A binder for this site on a PaREP1 family protein from Staphylothermus had to cover greasy side chains spread over helices and a loop, while also accommodating the lysines, histidines and serines among them. Burying nonpolar surface is generally favorable, but burying a polar group without a partner is costly. Everything said here about structures and binding came from computational prediction, not measurement.

Target sequence: MPKIIKNIDKIIHHLRLALGKMEVARNAYKKHKQTRGLDMLTIVSALHGIPINHAILAEIYISSSNKEIDKSIKLLSKLEKNLLKNNQALHARYRKDLLELMNLMQLARNTSSIEEKYEIISRTISELSEFRNALEKYNI

Starting design, a three-helix minibinder of 66 residues: NFKFSEKKQKLAARLAKALERWVDDQDDEEKAEKSFKKLRKAARDFFGDNDGAVNAFLDAVRDVAQ

Predicted starting complex, target first:
């Protein structure tokens, strides 16, 4: 498998992990709202003096999702540098696509709404998959 | 709103950190298994061998992950 395609698949992998962690965060917030914070986790924790509840669990999953997005950003940066170094013509052709992907990843990283963040990550995966398909032609 | 003893505060911080680590490791079964064992130990240290509280806490945390 060409090196650039392997690197794209690695980026997609981390974004899929980020997406899954946002799904768990959504479910944790859903449980928090449904119980109004009066669930067994919150009650047991409060009785023993620990401030862990489903909203805190959701924030932990969001933070973990951000770590995966950060890995994706670093990998995309490396991919762009390698493409520029090894194939300037191809880099010039896809420069706008690479910029849009980076902008989407940065937007996902800086979005606090679970629903918006999930949507942006999902869109980034779709755009990256299209970019992958376009690059398969060049066998690089 | 809660006042912890200094010892209880340290155990709570260790428990929170163990939880964060376990969440980060969930994409790797070997890492997650190791992290969960450490999470269980941190919970036992905090809840003082109250197995009912430890199990209720861990079950609730795992339920969110699934």
């Amino acid at each position: 498998m060409p090196k650039i395609i392997k690197n794209i698949d690695k980026i997609i992998h981390h974004l899929r992990l980020a997406l899954g962690k946002m799904e768990v965060a959504r479910n944790a917030y859903k449980k928090h709202k449904q119980t109004r914070g009066l669930d067994m986790l919150t009650i047991v924790s409060a009785l023993h003096g620990i401030p862990i509840n489903h909203a805190i669990l959701a924030e932990i999953y969001i933070s973990s999702s951000n770590k995966e997005i950060d890995k994706s950003i670093k990998l995309l940066s490396k991919l762009e540098k390698n493409l520029l170094k090894n194939n300037q013509a191809l880099h010039a052709r896809y420069r706008k696509d690479l910029l849009e992907l980076m902008n989407l990843m940065q937007l996902a990283r800086n979005t606090s709404s679970i629903e918006e963040k999930y949507e942006i990550i999902s869109r980034t995966i779709s755009e990256l998959s299209e970019f992958r398909n376009a690059l398969e032609k060049y066998n690089i | 709103n809660f006042k912890f003893s200094e010892k209880k505060q340290k155990l709570a911080a260790r428990l929170a950190k163990a939880l964060e680590r376990w969440v980060d490791d969930q994409d790797d079964e070997e890492k997650a298994e190791k992290s969960f064992k450490k999470l269980r130990k941190a919970a036992r240290d905090f809840f003082g061998d109250n197995d009912g509280a430890v199990n209720a806490f861990l079950d609730a945390v795992r339920d969110v992950a699934q």

Each trial mutated the template, meaning the best binder up to that point, and was compared with it.

As a result of V61I in trial 1, predicted affinity increased. The valine in helix 3 had rested on target L57, and the isoleucine lightly touched both L41 and L57. Its extra carbon probably helped span these leucines, although the contacts were faint. I61 entered the template.

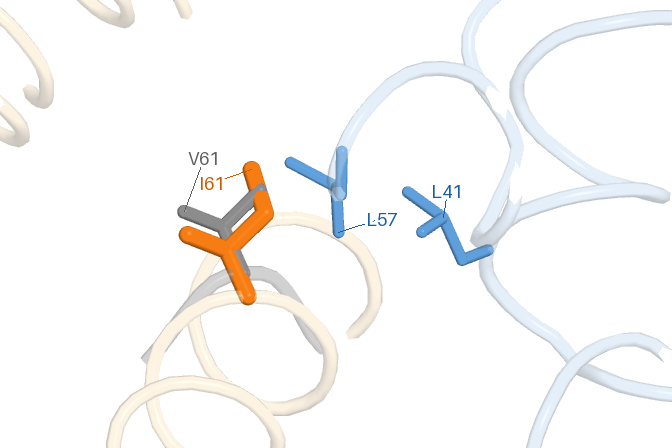
V61I beside target L41 and L57, with the old side chain gray, the new one orange and target residues blue. The close-ups each come from a single predicted structure, whose polar contacts are dashed; the text follows the consensus of the predictions, so the two can differ.

Introduced together in trial 2, F46Y and A60V gave a much lower predicted affinity. F46 in helix 2 had lain against target H48 and I50, and A60 in helix 3 against target L41. The variant could not be placed reliably, so a poorly accommodated hydroxyl and crowding by the valine both remained possible causes.

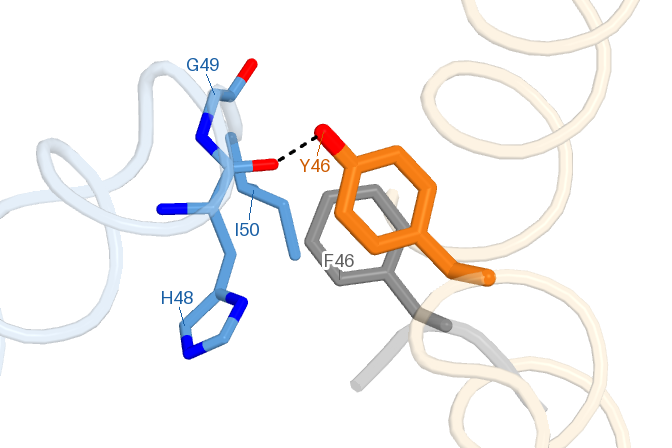
F46Y with target H48, G49 and I50.

With V23D and A56I in trial 3, binding was expected to be poorer. V23 in helix 1 had packed against target I60 and Y61, while A56 in helix 3 had grazed target M40 and V44. No dependable complex emerged. A carboxylate would plausibly suit the valine's nonpolar surroundings badly, but its effect was not isolated.

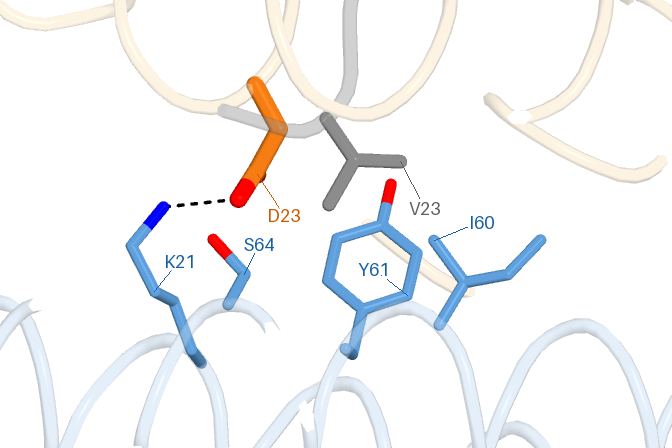
V23D with target K21, I60, Y61 and S64.

As a result of F2I and D24L in trial 4, predicted affinity fell sharply. F2, in the N-terminal loop, had only brushed target A46, H48 and G49. D24 in helix 1 had made a hydrogen bond to target S64 and a salt bridge to K67. Leucine can make neither, a likely cost, though the variant's placement was uncertain and F2I may have contributed.

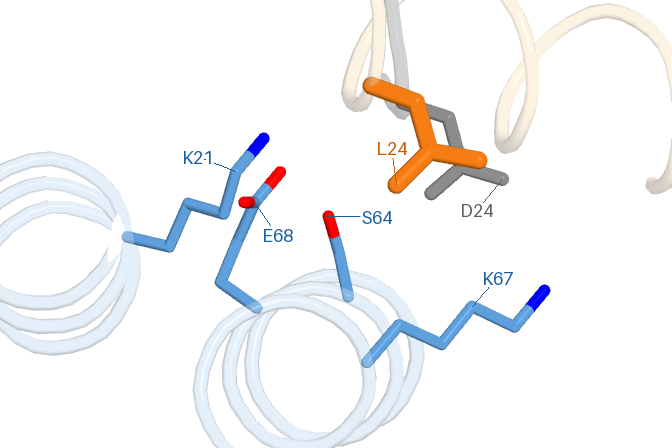
D24L with target K21, S64, K67 and E68.

Introduced in trial 5, F4M and A56V gave a greatly improved predicted affinity. In the N-terminal loop, methionine touched target G49 more lightly than phenylalanine had. The valine turned a marginal contact with target M40 and V44 into real packing. That closer hydrophobic fit was a plausible source of the gain, but neither mutation was tried alone. Both joined the template.

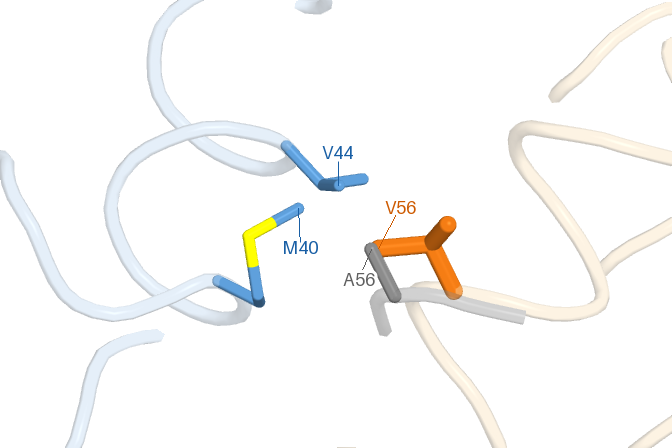
A56V with target M40 and V44.

When L15H and L19I were made in helix 1 in trial 6, modelled binding was poorer. Histidine pressed more closely on target I50 than L15 had, putting a polar ring against a greasy side chain. Position 19 went from packing on target L57 and I60 to skimming them and I52. Either the polarity or the looser fit could have been responsible.

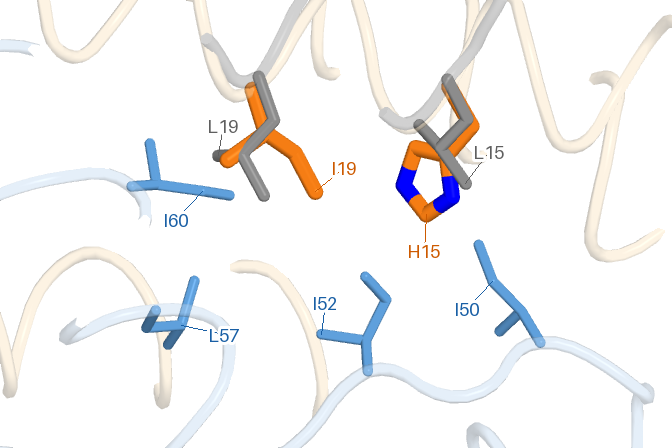
L19I and L15H with target I50, I52, L57 and I60.

As a result of F47W in trial 7, computed affinity dropped steeply. The phenylalanine in helix 2 had sat against target V44 and H48, whereas tryptophan met H48 and I50. The larger ring may have been too bulky to settle beside the target loop.

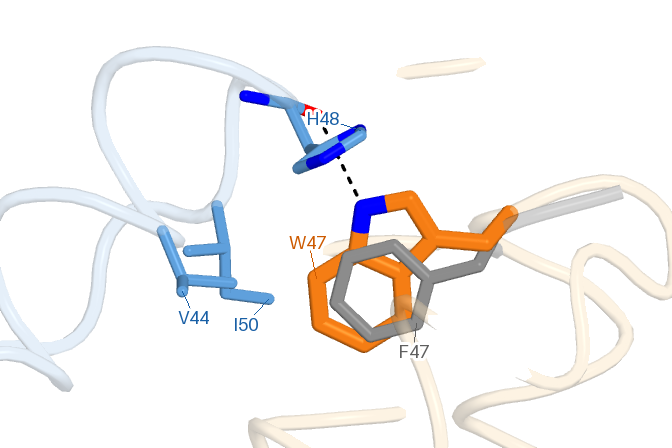
F47W with target V44, H48 and I50.

Introduced alone in trial 8, V23L severely compromised predicted affinity. The valine had fitted against target I60 and Y61, and the leucine variant had no trustworthy binding position. Since both side chains are hydrophobic, the site seemed to demand a compact shape as well.

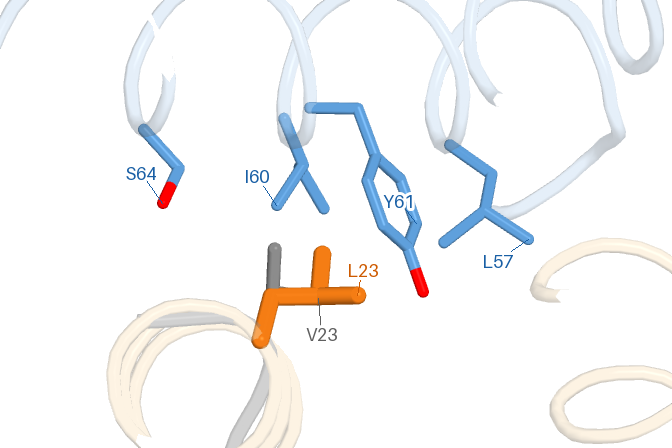
V23L laid onto the earlier design's pose, with target L57, I60, Y61 and S64.

With A60L and A65M in helix 3 in trial 9, binding was expected to be far poorer. Leucine extended the alanine's contact with target L41 to M40 and V44, while position 65 still only grazed target V24 and Y61. Meanwhile, binder V56 lost its packing on M40 and V44, and binder F47 lost V44. The leucine may have displaced its neighbors, though A65M could not be excluded.

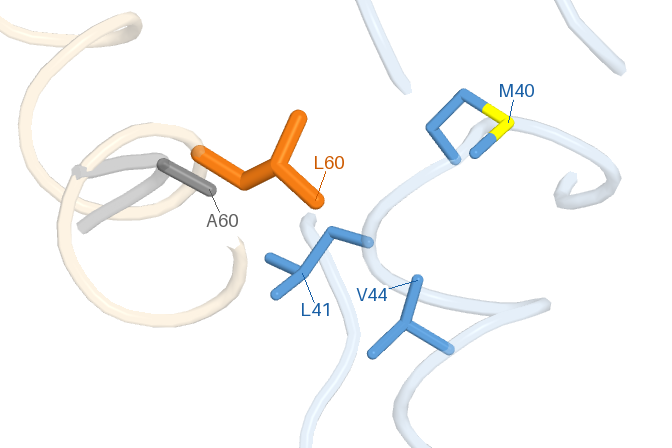
A60L with target M40, L41 and V44.

As a result of F47V in trial 10, predicted affinity rose. Valine gave up target V44 and packed on H48 and I50. Tryptophan had made the same exchange, so those partners alone did not explain the gain. The smaller residue probably let the surfaces close together, since new contacts formed between binder A12 and target P51, binder F46 and target G49, and binder A53 and target H48. V47 was carried forward.

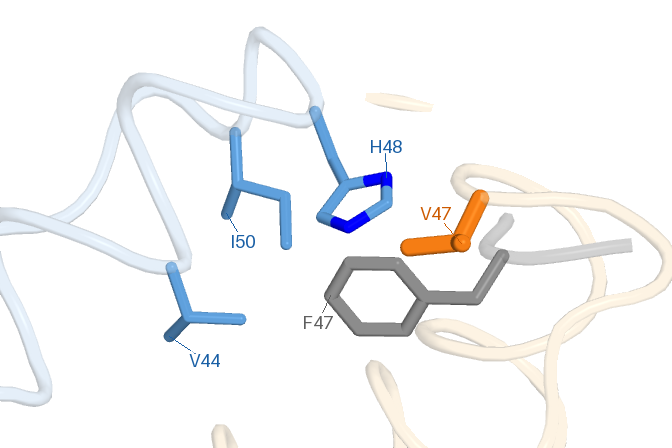
F47V with target V44, H48 and I50.

Introduced into helix 3 in trial 11, F57L gave a much weaker predicted affinity. The ring had spanned target L41, V44, I50 and I52, but leucine kept only I50. Binder I61 also lost its packing on target L41 and L57, although binder L15 gained target I52. This broad hydrophobic patch apparently needed a large side chain to fill it.

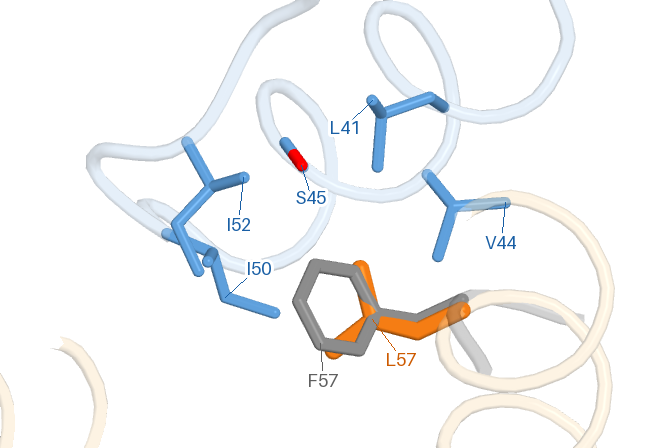
F57L with target L41, V44, S45, I50 and I52.

When L19R was made in trial 12, modelled binding was far poorer. The leucine had nestled among target I52, L57 and I60, and the arginine variant could not be positioned with confidence. Those aliphatic residues presumably offered nothing to offset burial of a long, charged side chain.

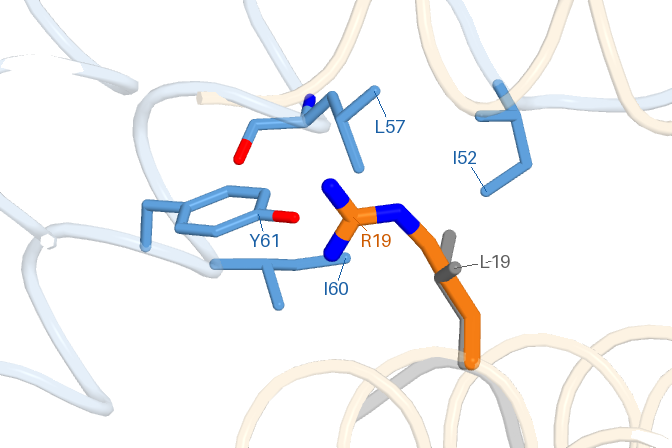
L19R laid onto the earlier design's pose, with target I52, L57, I60 and Y61.

As a result of I61K in trial 13, predicted affinity decreased greatly. The isoleucine had by then been packing on target L41 and L57, and lysine left the complex without a reliable structure. Its charge would likely have had to shed water between the leucines, with no partner in return.

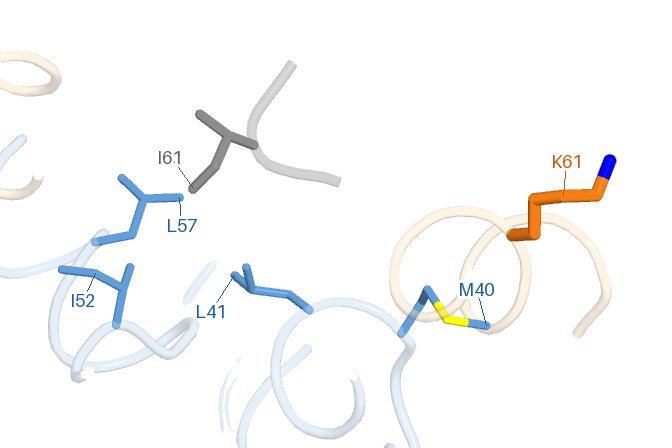
I61K laid onto the earlier design's pose, with target M40, L41, I52 and L57.

Introduced together in trial 14, D24N and F46I lowered predicted affinity. Asparagine kept the hydrogen bond to target S64 but lost the packing and salt bridge with K67. Isoleucine retained only target I50, where the ring had also covered G49 and P51, and binder F57 lost target V44. Binder L15 gained packing on I50, and the backbone of binder V23 gained a hydrogen bond to target K21. These gains apparently did not make up for the missing charge, the missing ring, or both.

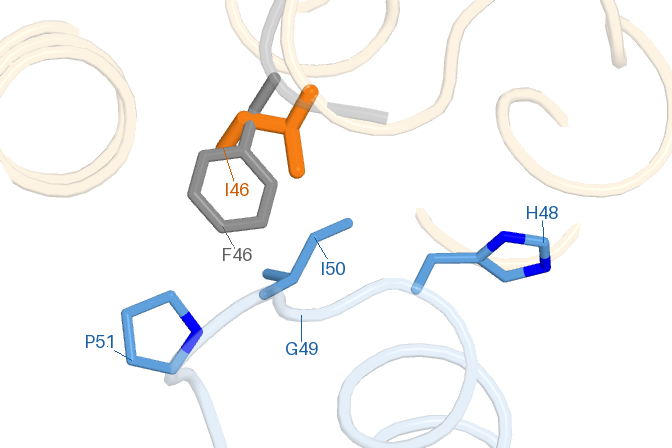
F46I with target H48, G49, I50 and P51.

With N50D in trial 15, binding was expected to be comparable, and the template stayed unchanged. This binder loop position only skirted target H48 before and after, so the added charge probably remained in water.

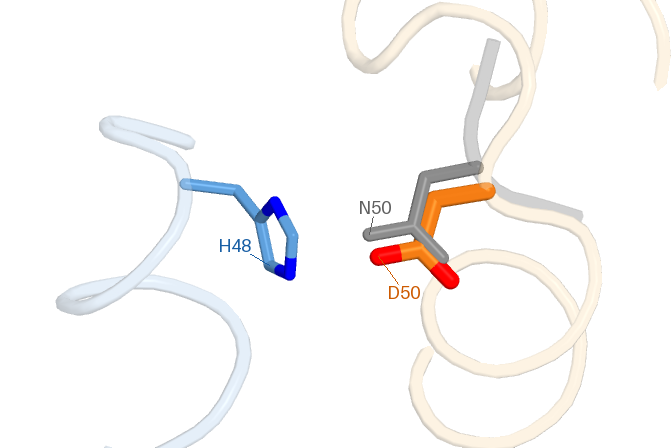
N50D with target H48.

As a result of L15F and A60Q in trial 16, computed affinity declined. Phenylalanine packed on target I50 and I52, where leucine had just brushed I50, and glutamine added target M40 to the alanine's L41. However, binder A12 lost target P51 and binder F57 lost target V44. The added bulk may have shifted the fit, but neither mutation could be singled out.

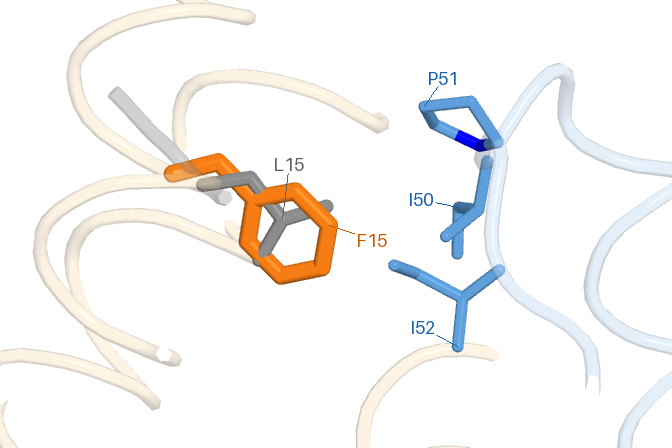
L15F with target I50, P51 and I52.

Introduced in trial 17, M4L and V64E gave a far lower predicted affinity. Position 4 lost its faint touch on target G49. In helix 3, glutamate kept the valine's contact with target L57, added H54 and K31, and formed a salt bridge with that lysine. The contacts did not readily explain so large a loss, though desolvating a carboxylate beside L57 was one possibility.

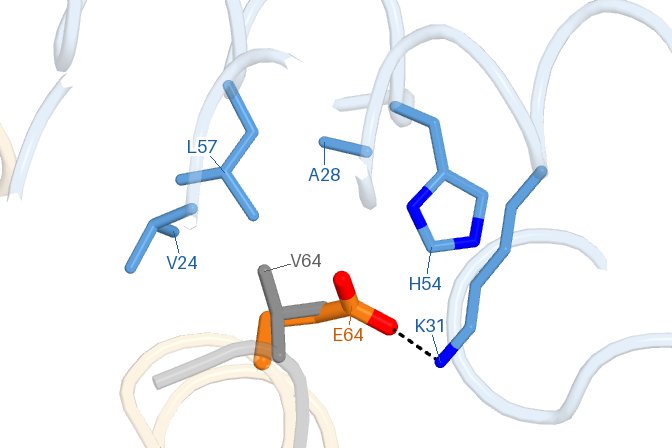
V64E with target V24, A28, K31, H54 and L57.

When A60E was made in trial 18, modelled binding was about the same, and the mutation was not kept. Glutamate added target M40 to L41, while binder F57 lost target V44. Its carbon chain may have packed while its charge stayed exposed. Position 60 could therefore take a longer residue, so size alone could not explain the earlier losses involving it.

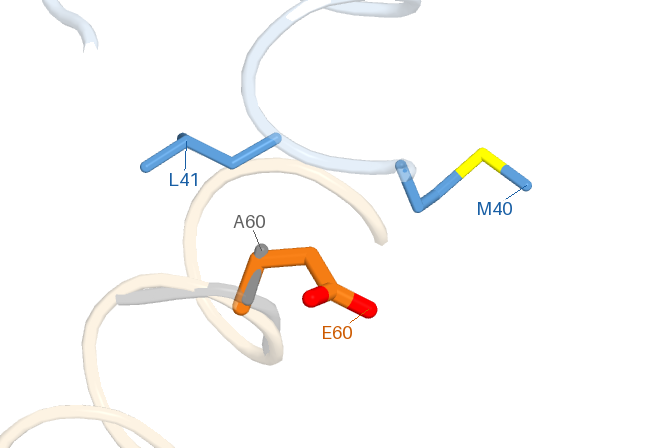
A60E with target M40 and L41.

The best design was the template from trial 10, carrying F4M, F47V, A56V and V61I. It had a confidently modelled interface and was predicted to bind far better than the starting design.

Final design: NFKMSEKKQKLAARLAKALERWVDDQDDEEKAEKSFKKLRKAARDFVGDNDGAVNVFLDAIRDVAQ

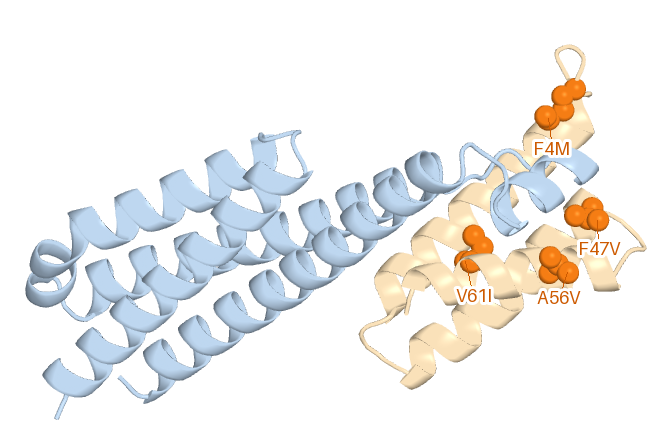
The final complex, with the target pale blue, the binder pale orange and side chains that differ from the start shown as orange spheres.

The predictions favored a hydrophobic interface with carefully matched side-chain sizes. On the binder, this meant a large ring at 57 over target L41, V44, I50 and I52, leucine at 19 against target I52, L57 and I60, and isoleucine at 61 against target L41 and L57. Compact valines were preferred at 23, against target I60 and Y61, and at 47, against target H48 and I50. Support for V56, M4, F46 and V64 came only from paired mutations, as did support for D24, which linked to target S64 and K67. Binder positions 50 and 60 tolerated an acid without predicted gain. The changes to avoid were positive charge at 19 or 61, extra bulk at 23 or 47, and a smaller residue at 57. New contacts, even a salt bridge, did not guarantee better predicted binding.